The target is a DUF3006 domain-containing protein from Clostridiaceae, possibly just one domain of it.

Target sequence: MKNNMFIIDRLENNSVVLEDDCGNILTIDKSLIEGEIKEGNIVIKESGLFNVDIKATIDRKNKINALMKGMWE

Starting minibinder sequence: QSAREIQKKIFKWIINNLKKILKKGEKLFGPKKSEKDLRIEKLLNQHKKGEKLYNKGKGKRKRVEIAKELLKELFGDKLARAFESHVKKLKQ

Backbone model:
């Protein structure tokens, strides 16, 4: 079961709203994230911390862009 | 029931779920739109254009398969599986 991957959904003052693969919302302190805090970035939870996965983030953005282009025509 | 009518029902299901996601986000977080909200709005606009082309006989056959993968990438496996189950029910 792949339940350690989250997507940064939105940023608040001292917290970050994450969304998991089932649509559940998890709000955490910004200090628990290692890496760039930006909407759409993927984080991997490990040992109580959330690490930004740059490669997964870029791969997901590229897949989404290609799929949205295909839906067009 | 024709293949065209089934496809219309499939995309109606998708549109309804996308609107529900937007409404829930607005209720939880107010009017400020996230990056996800902006992508959903773009998909809704793309659907309007694609629907016009489809009604004129110009739509692409692969849209259902692309829609499944897009839902999986944007919203996760749970919604994608619900979509697949709904499609199977429509084809029975």
């Amino acid at each position: 079961m792949k339940n350690n991957m989250f997507i940064i959904d939105r940023l608040e003052n001292n917290s970050v709203v994450l969304e998991d693969d089932c649509g559940n919302i998890l709000t955490i302190d910004k200090s628990l994230i290692e890496g760039e805090i930006k909407e759409g970035n993927i984080v991997i939870k490990e040992s109580g911390l959330f690490n930004v996965d740059i490669k997964a983030t870029i791969d997901r953005k590229n897949k989404i862009n290609a799929l949205m282009k295909g839906m067009w025509e | 029931q024709s293949a065209r009518e089934i496809q219309k029902k499939i995309f109606k299901w998708i549109i309804n779920n996308l609107k529900k996601i937007l409404k829930k986000g607005e209720k939880l977080f107010g009017p400020k739109k996230s990056e996800k909200d902006l992508r959903i709005e773009k998909l809704l606009n793309q659907h309007k254009k694609g629907e016009k082309l489809y009604n004129k006989g110009k739509g692409k056959r692969k849209r259902v398969e692309i829609a499944k993968e897009l839902l999986k990438e944007l919203f996760g496996d749970k919604l994608a599986r619900a979509f697949e189950s709904h499609v199977k029910k429509l084809k029975q």

All structures and outcomes here come from comparing computed predictions, and none is measured.

Problem 1. Binder Arg39, in helix 2, rests against target Ile64. Is the binder predicted to bind worse than the starting design after mutating arginine 39 to phenylalanine?

Solution. Yes, it is predicted to bind far worse. The variant has no reliable placement on the target, so its contacts are unknown. A rigid aromatic ring may fit poorly against the target's helix. The starting sequence remains the working design.

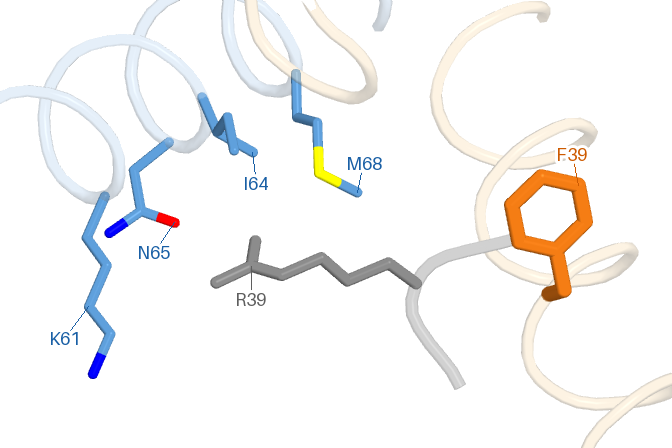
Arginine 39 to phenylalanine is overlaid on the earlier pose, with the old side chain gray, the new one orange, and target Lys61, Ile64, Asn65 and Met68 blue. Dashes in these pictures mark polar contacts in a single prediction; a bond that most other predictions lack is treated as absent in the text.

Problem 2. Binder Phe75, in helix 3, only grazes target Asp21. Does phenylalanine 75 to methionine weaken or strengthen the predicted grip?

Solution. It weakens the predicted grip and is dropped. The binding arrangement becomes uncertain, which so faint a contact does not explain. The ring may help support the binder's own fold.

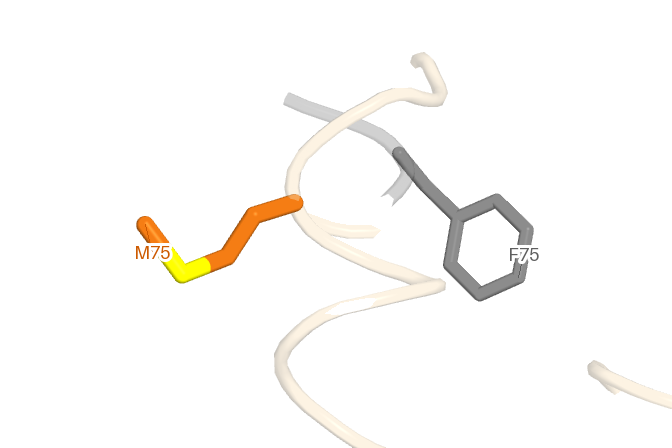
Phenylalanine 75 to methionine is overlaid on the earlier pose, with no target residue near enough to draw.

Problem 3. Binder Gln46, in helix 2, lies against target Trp72. In what direction, if any, would glutamine 46 to phenylalanine move predicted binding?

Solution. Far downward, so Gln46 stays. No dependable complex emerges. Aromatic rings often pair well with tryptophan, but this position may lack the room or the angle for one.

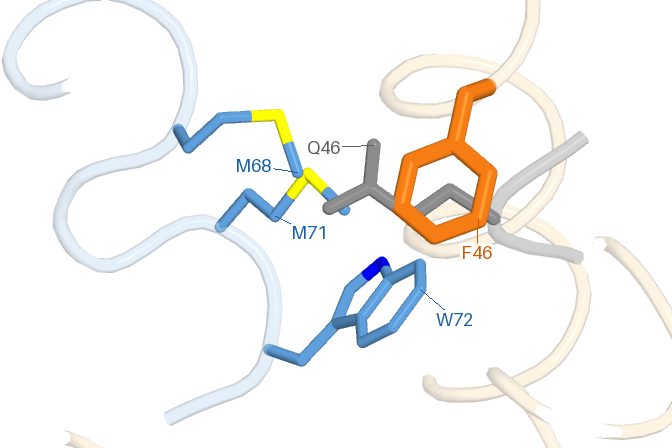
Glutamine 46 to phenylalanine is shown with target Met68, Met71 and Trp72.

Problem 4. Binder Lys36, in helix 2, forms salt bridges with target Asp9 and Glu19. Is lysine 36 to isoleucine expected to give a worse binder than the working design?

Solution. Yes, a far worse one in the prediction, and Lys36 stays. The variant cannot be placed with confidence. Isoleucine probably leaves these acidic strand residues facing a greasy side chain with no balancing charge.

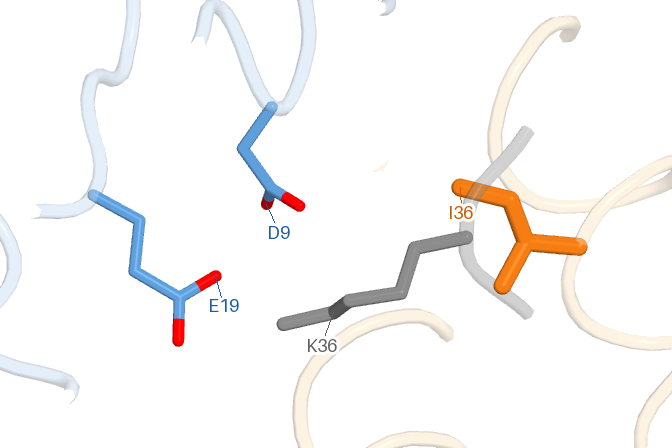
Lysine 36 to isoleucine is overlaid on the earlier pose beside target Asp9 and Glu19.

Problem 5. Binder Lys78, in helix 4, touches Cys22 in a target loop. Does lysine 78 to tyrosine loosen or tighten the modelled hold?

Solution. It loosens the modelled hold and is set aside. Without a trustworthy pose the cause is unclear, though a positive charge may suit the neighbourhood of target Asp21 better than a ring does.

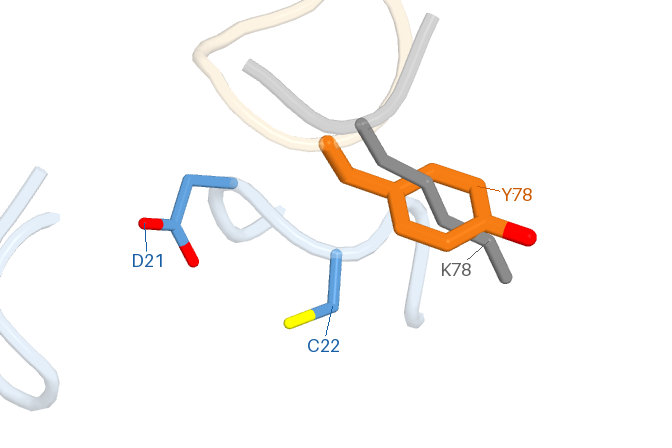
Lysine 78 to tyrosine is shown with target Asp21 and Cys22.

Problem 6. Binder His47, in helix 2, and Lys62, in the following loop, make no lasting target contact. Which way, if at all, would histidine 47 to methionine together with lysine 62 to valine move predicted binding?

Solution. Far upward, and this variant becomes the working design. Met47 settles against target Trp72, while Val62 brushes target Met71 and Trp72. Binder Arg61 and Arg63 gain backbone-to-backbone hydrogen bonds with target Glu73 and Met71, respectively, and Arg63 also leans on that methionine. Meanwhile, binder Lys36, Gln46 and Ala67 lose their respective contacts with target Asp9, Trp72 and Met71.

A flexible nonpolar partner for the tryptophan, plus backbone pairing, plausibly secures the target's tail. Neither mutation is tested alone, so neither can claim the gain.

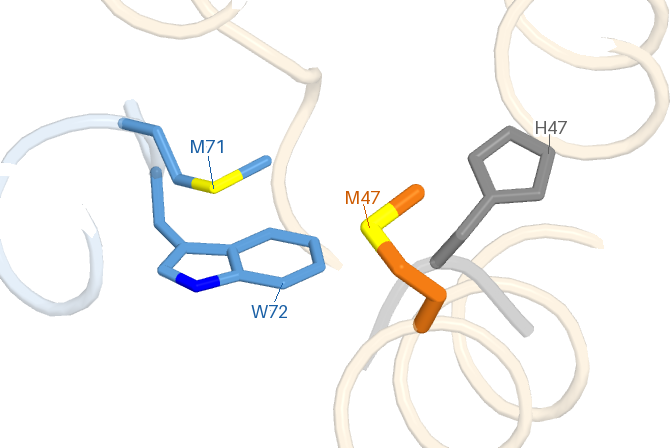
Histidine 47 to methionine is shown with target Met71 and Trp72.

Problem 7. Binder loop residue Arg63 pairs its backbone with that of target Met71 and lies along target Met71, Trp72 and Glu73. Is predicted binding worse after arginine 63 to lysine?

Solution. No, it is predicted to be about the same, and the working design keeps Arg63. Lysine retains the backbone bond and the packing with target Met71 and Glu73. Elsewhere, binder Ser34 meets target Arg10 and binder Phe29 leaves target Val17. The swap is probably tolerated because either long, basic residue can supply the same backbone bond.

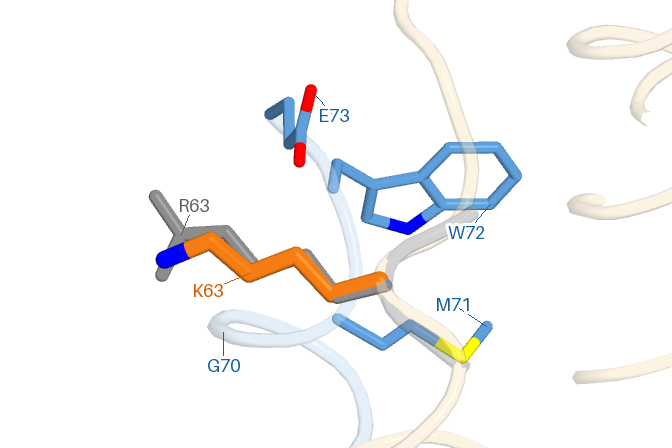
Arginine 63 to lysine is shown with target Gly70, Met71, Trp72 and Glu73.

Problem 8. Binder Asp37, in helix 2, forms a salt bridge with target Arg10. Does aspartate 37 to glycine weaken or strengthen the computed grip?

Solution. It weakens the computed grip greatly, so Asp37 stays. Glycine makes no steady contact, binder Lys32 loses its backbone hydrogen bond to target Arg10, and binder Phe29 and Lys42 part from target Val17 and Met68, respectively. The acid likely positions Arg10 for its other partners, and glycine may also loosen the helix.

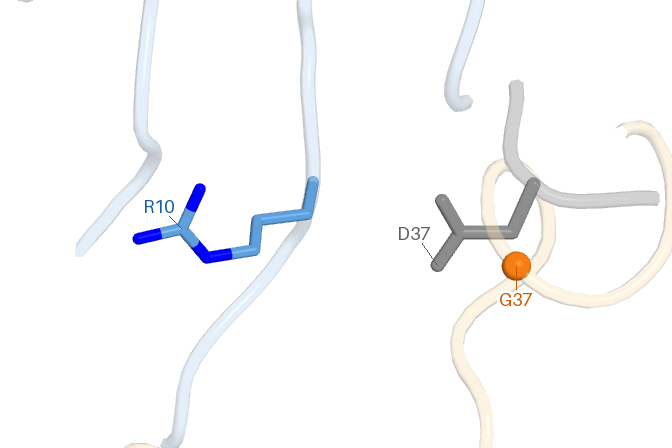
Aspartate 37 to glycine is shown with target Arg10.

Problem 9. Binder Leu70, in helix 3, nestles against Leu67 and Met68 of the target's helix. In what direction, if any, would leucine 70 to isoleucine move predicted binding?

Solution. Downward, and Leu70 is retained. Isoleucine keeps those partners and adds target Met71, which binder Val62 and Ala67 now also press against. The contacts therefore do not explain the decline. Branching close to the backbone may suit this helical position less well.

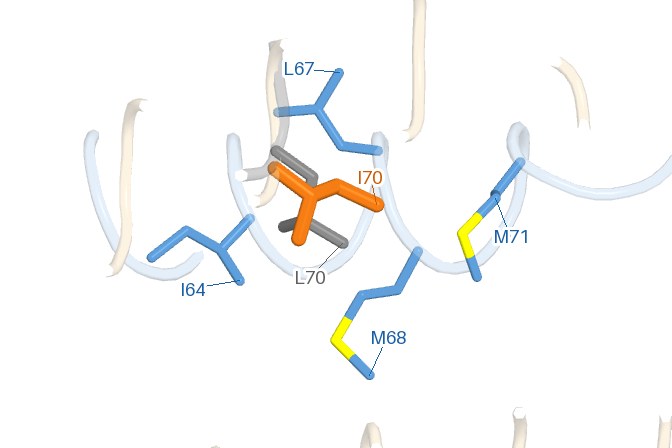
Leucine 70 to isoleucine is shown with target Ile64, Leu67, Met68 and Met71.

Problem 10. Binder Lys33, in the loop before helix 2, has no persistent target contact. Is the binder predicted to be worse after lysine 33 to tryptophan?

Solution. Yes, it is predicted to bind far worse, and the mutation is dropped. No reliable pose results, and there is no direct contact whose loss explains it. A bulky ring might distort the loop beside target Arg10.

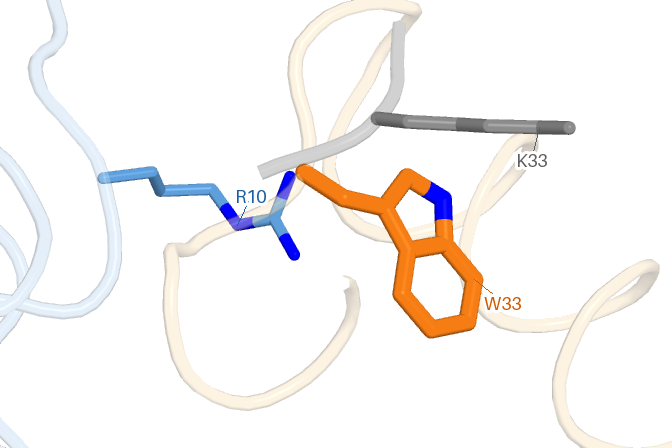
Lysine 33 to tryptophan is overlaid on the earlier pose near target Arg10.

Problem 11. Binder Ser34, in the same loop, lightly touches target Asp9, Arg10 and Glu39. Does serine 34 to aspartate weaken or strengthen the predicted grip?

Solution. It weakens the predicted grip, so Ser34 stays. The new acid sits against the like charge of target Glu39. Binder Phe29, Lys32 and Glu35 lose, respectively, packing with target Val17, the bond to Arg10 and packing with Glu39, while binder Arg39 nears the like-charged target Arg60. Binder Lys36 regains target Asp9 and binder Leu70 reaches target Ile64, but repulsion and the shifted contacts probably outweigh these gains.

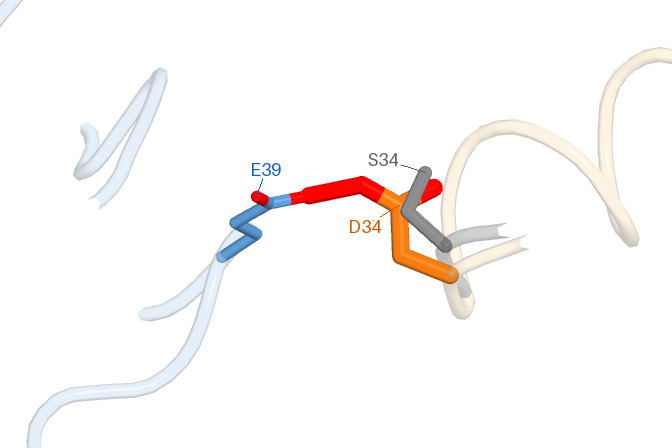
Serine 34 to aspartate is shown with target Glu39, the old binder overlaid on the new pose.

Problem 12. In the working design, binder Arg39 touches target Ile64 and hydrogen-bonds to target Asn65. Which way, if at all, would arginine 39 to leucine move predicted binding?

Solution. Upward, and the mutation joins the working design. Leu39 rests on target Met68, and binder Glu73 gains packing against target Arg60. This face of the target's helix is largely nonpolar. Since phenylalanine fares badly here in the starting design, leucine's smaller size and shape probably matter along with its greasiness.

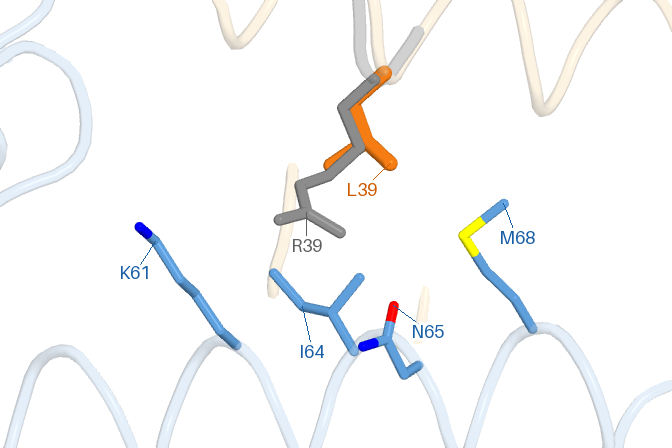
Arginine 39 to leucine is shown with target Lys61, Ile64, Asn65 and Met68.

Problem 13. Binder Phe29, in helix 1, covers the target's strand residues Arg10 and Val17. Is binding expected to be worse after phenylalanine 29 to leucine?

Solution. Yes, it is expected to be far worse, and Phe29 stays. Leucine scarcely reaches target Arg10, which also loses its hydrogen bond with binder Lys32 and its salt bridge with binder Asp37. Binder Glu73 no longer packs against target Arg60. The broad, flat ring probably holds Arg10 where its polar partners can reach it.

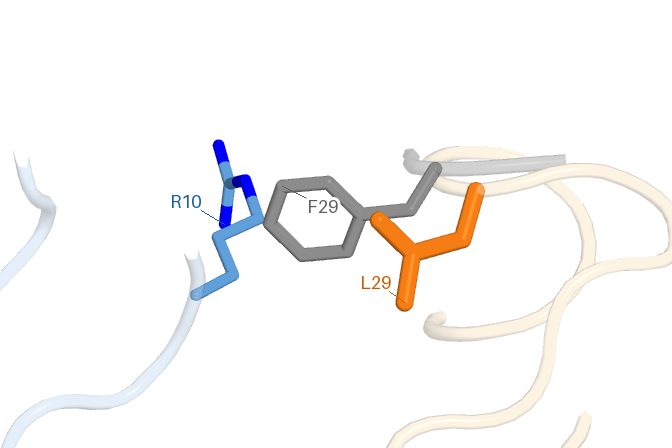
Phenylalanine 29 to leucine is shown with target Arg10, the old binder overlaid on the new pose.

Problem 14. Binder Glu35, in helix 2, touches target Glu39 and hydrogen-bonds to it through the binder's backbone. Does glutamate 35 to aspartate loosen or tighten the modelled hold?

Solution. Neither, the modelled hold is essentially unchanged, and Glu35 is kept. Aspartate preserves the bond and the packing, although its charge lies near that of target Glu39. Side-chain length probably matters little to a bond made by the backbone.

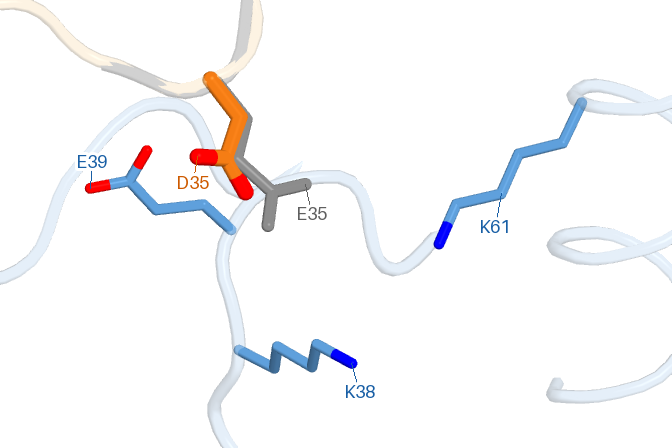
Glutamate 35 to aspartate is shown with target Lys38, Glu39 and Lys61.

Problem 15. Binder Leu70 still lies against target Leu67 and Met68. In what direction, if any, would leucine 70 to glutamate move predicted binding?

Solution. Steeply downward, leaving the working design as it is. No credible complex is found. Burying a charge against these nonpolar residues would likely strip away its water with nothing to compensate.

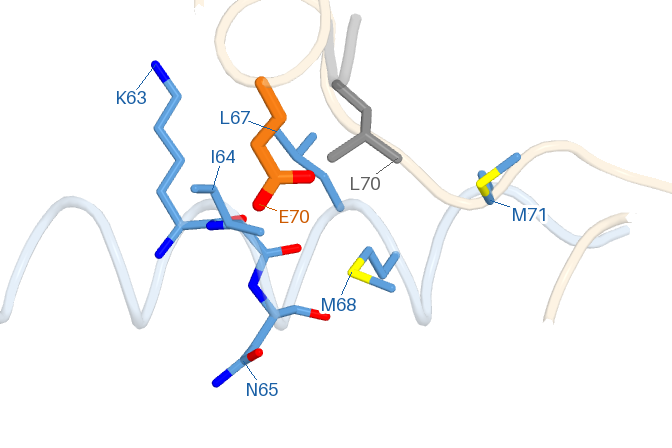
Leucine 70 to glutamate is overlaid on the earlier pose among target residues including Ile64, Leu67, Met68 and Met71.

Problem 16. Binder Phe29 contacts target Arg10 and Val17, and binder Leu70 contacts target Leu67 and Met68. Is predicted binding worse after combining phenylalanine 29 to leucine with leucine 70 to aspartate?

Solution. Yes, it is predicted to be far worse, and neither mutation is kept. The variant's placement is unreliable. Leu29 is already very damaging alone, so the aspartate's share cannot be separated, though the glutamate variant suggests that an acid is unwelcome there.

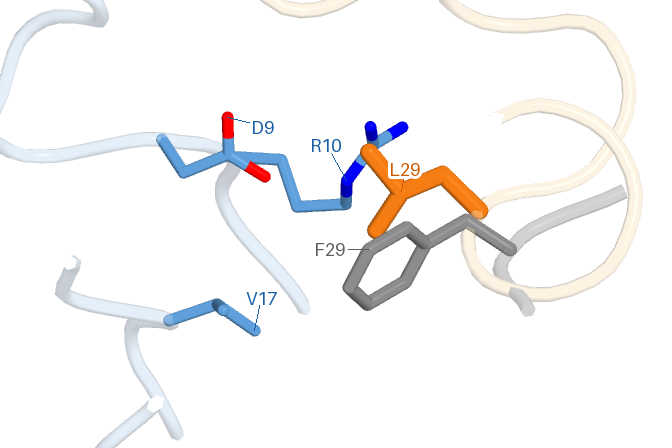
Phenylalanine 29 to leucine is overlaid on the earlier pose beside target Asp9, Arg10 and Val17.

Problem 17. Binder Gly25, in helix 1, has no regular partner on the target. Does glycine 25 to arginine weaken or strengthen the predicted grip?

Solution. It strengthens the predicted grip and is carried forward. Arg25 forms salt bridges with target Asp9 and Glu19, despite lying near the positive target Arg10. Binder Ser34 now packs against target Asp9 and Arg10, and binder Lys36 against target Glu19. The long, basic side chain probably complements the acidic patch, and replacing glycine may also steady the helix.

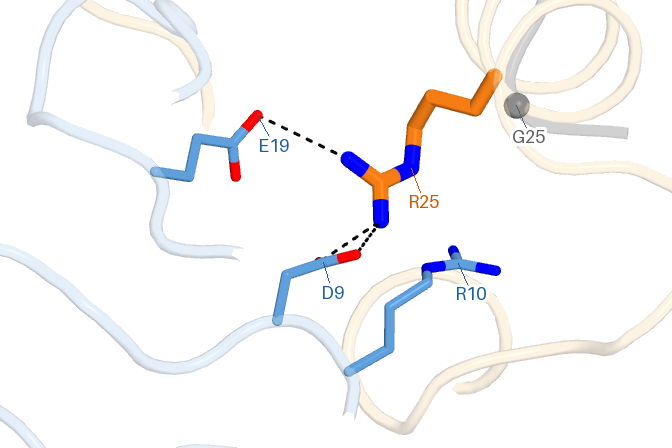
Glycine 25 to arginine is shown with target Asp9, Arg10 and Glu19.

The best design overall carries glycine 25 to arginine, arginine 39 to leucine, histidine 47 to methionine and lysine 62 to valine. It is predicted to bind far better than the start, with a confidently modelled interface.

Final sequence: QSAREIQKKIFKWIINNLKKILKKREKLFGPKKSEKDLLIEKLLNQMKKGEKLYNKGKGKRVRVEIAKELLKELFGDKLARAFESHVKKLKQ

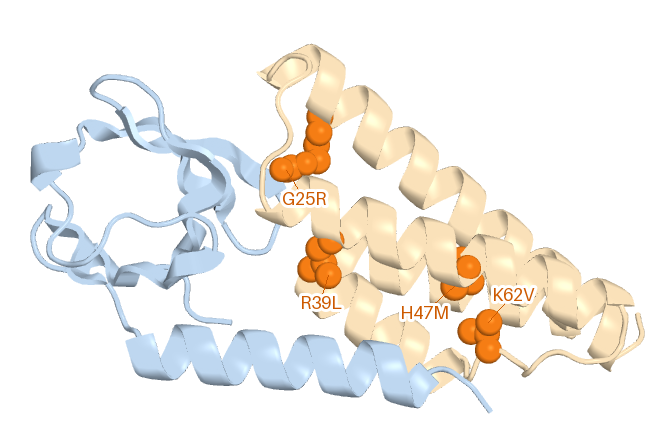
The whole final complex shows the target in pale blue and the binder in pale orange, with side chains that differ from the start as orange spheres.

On the target's strands, the predictions favor positive side chains at binder positions 25 and 36, facing target Asp9 and Glu19. Around target Arg10, they favor an aromatic ring at binder position 29, a small neutral serine at 34 and an acid at 37.

Along the target's helix, they favor leucines at binder positions 39 and 70, against the nonpolar patch of target Leu67 and Met68. Binder Glu69 and Glu73 add salt bridges to the basic patch of target Arg60 and Lys63, though neither is varied. At the target's tail, they favor binder Met47 and Val62 as a pair, with backbone bonds from binder positions 61 and 63. Arginine or lysine serves at binder position 63, as does either acid at 35.

In the binder, the predictions argue against the aromatic replacements tried at 33, 39, 46 and 78, acids at 34 or 70, isoleucine at 36 or 70, glycine at 37, and giving up the rings at 29 and 75.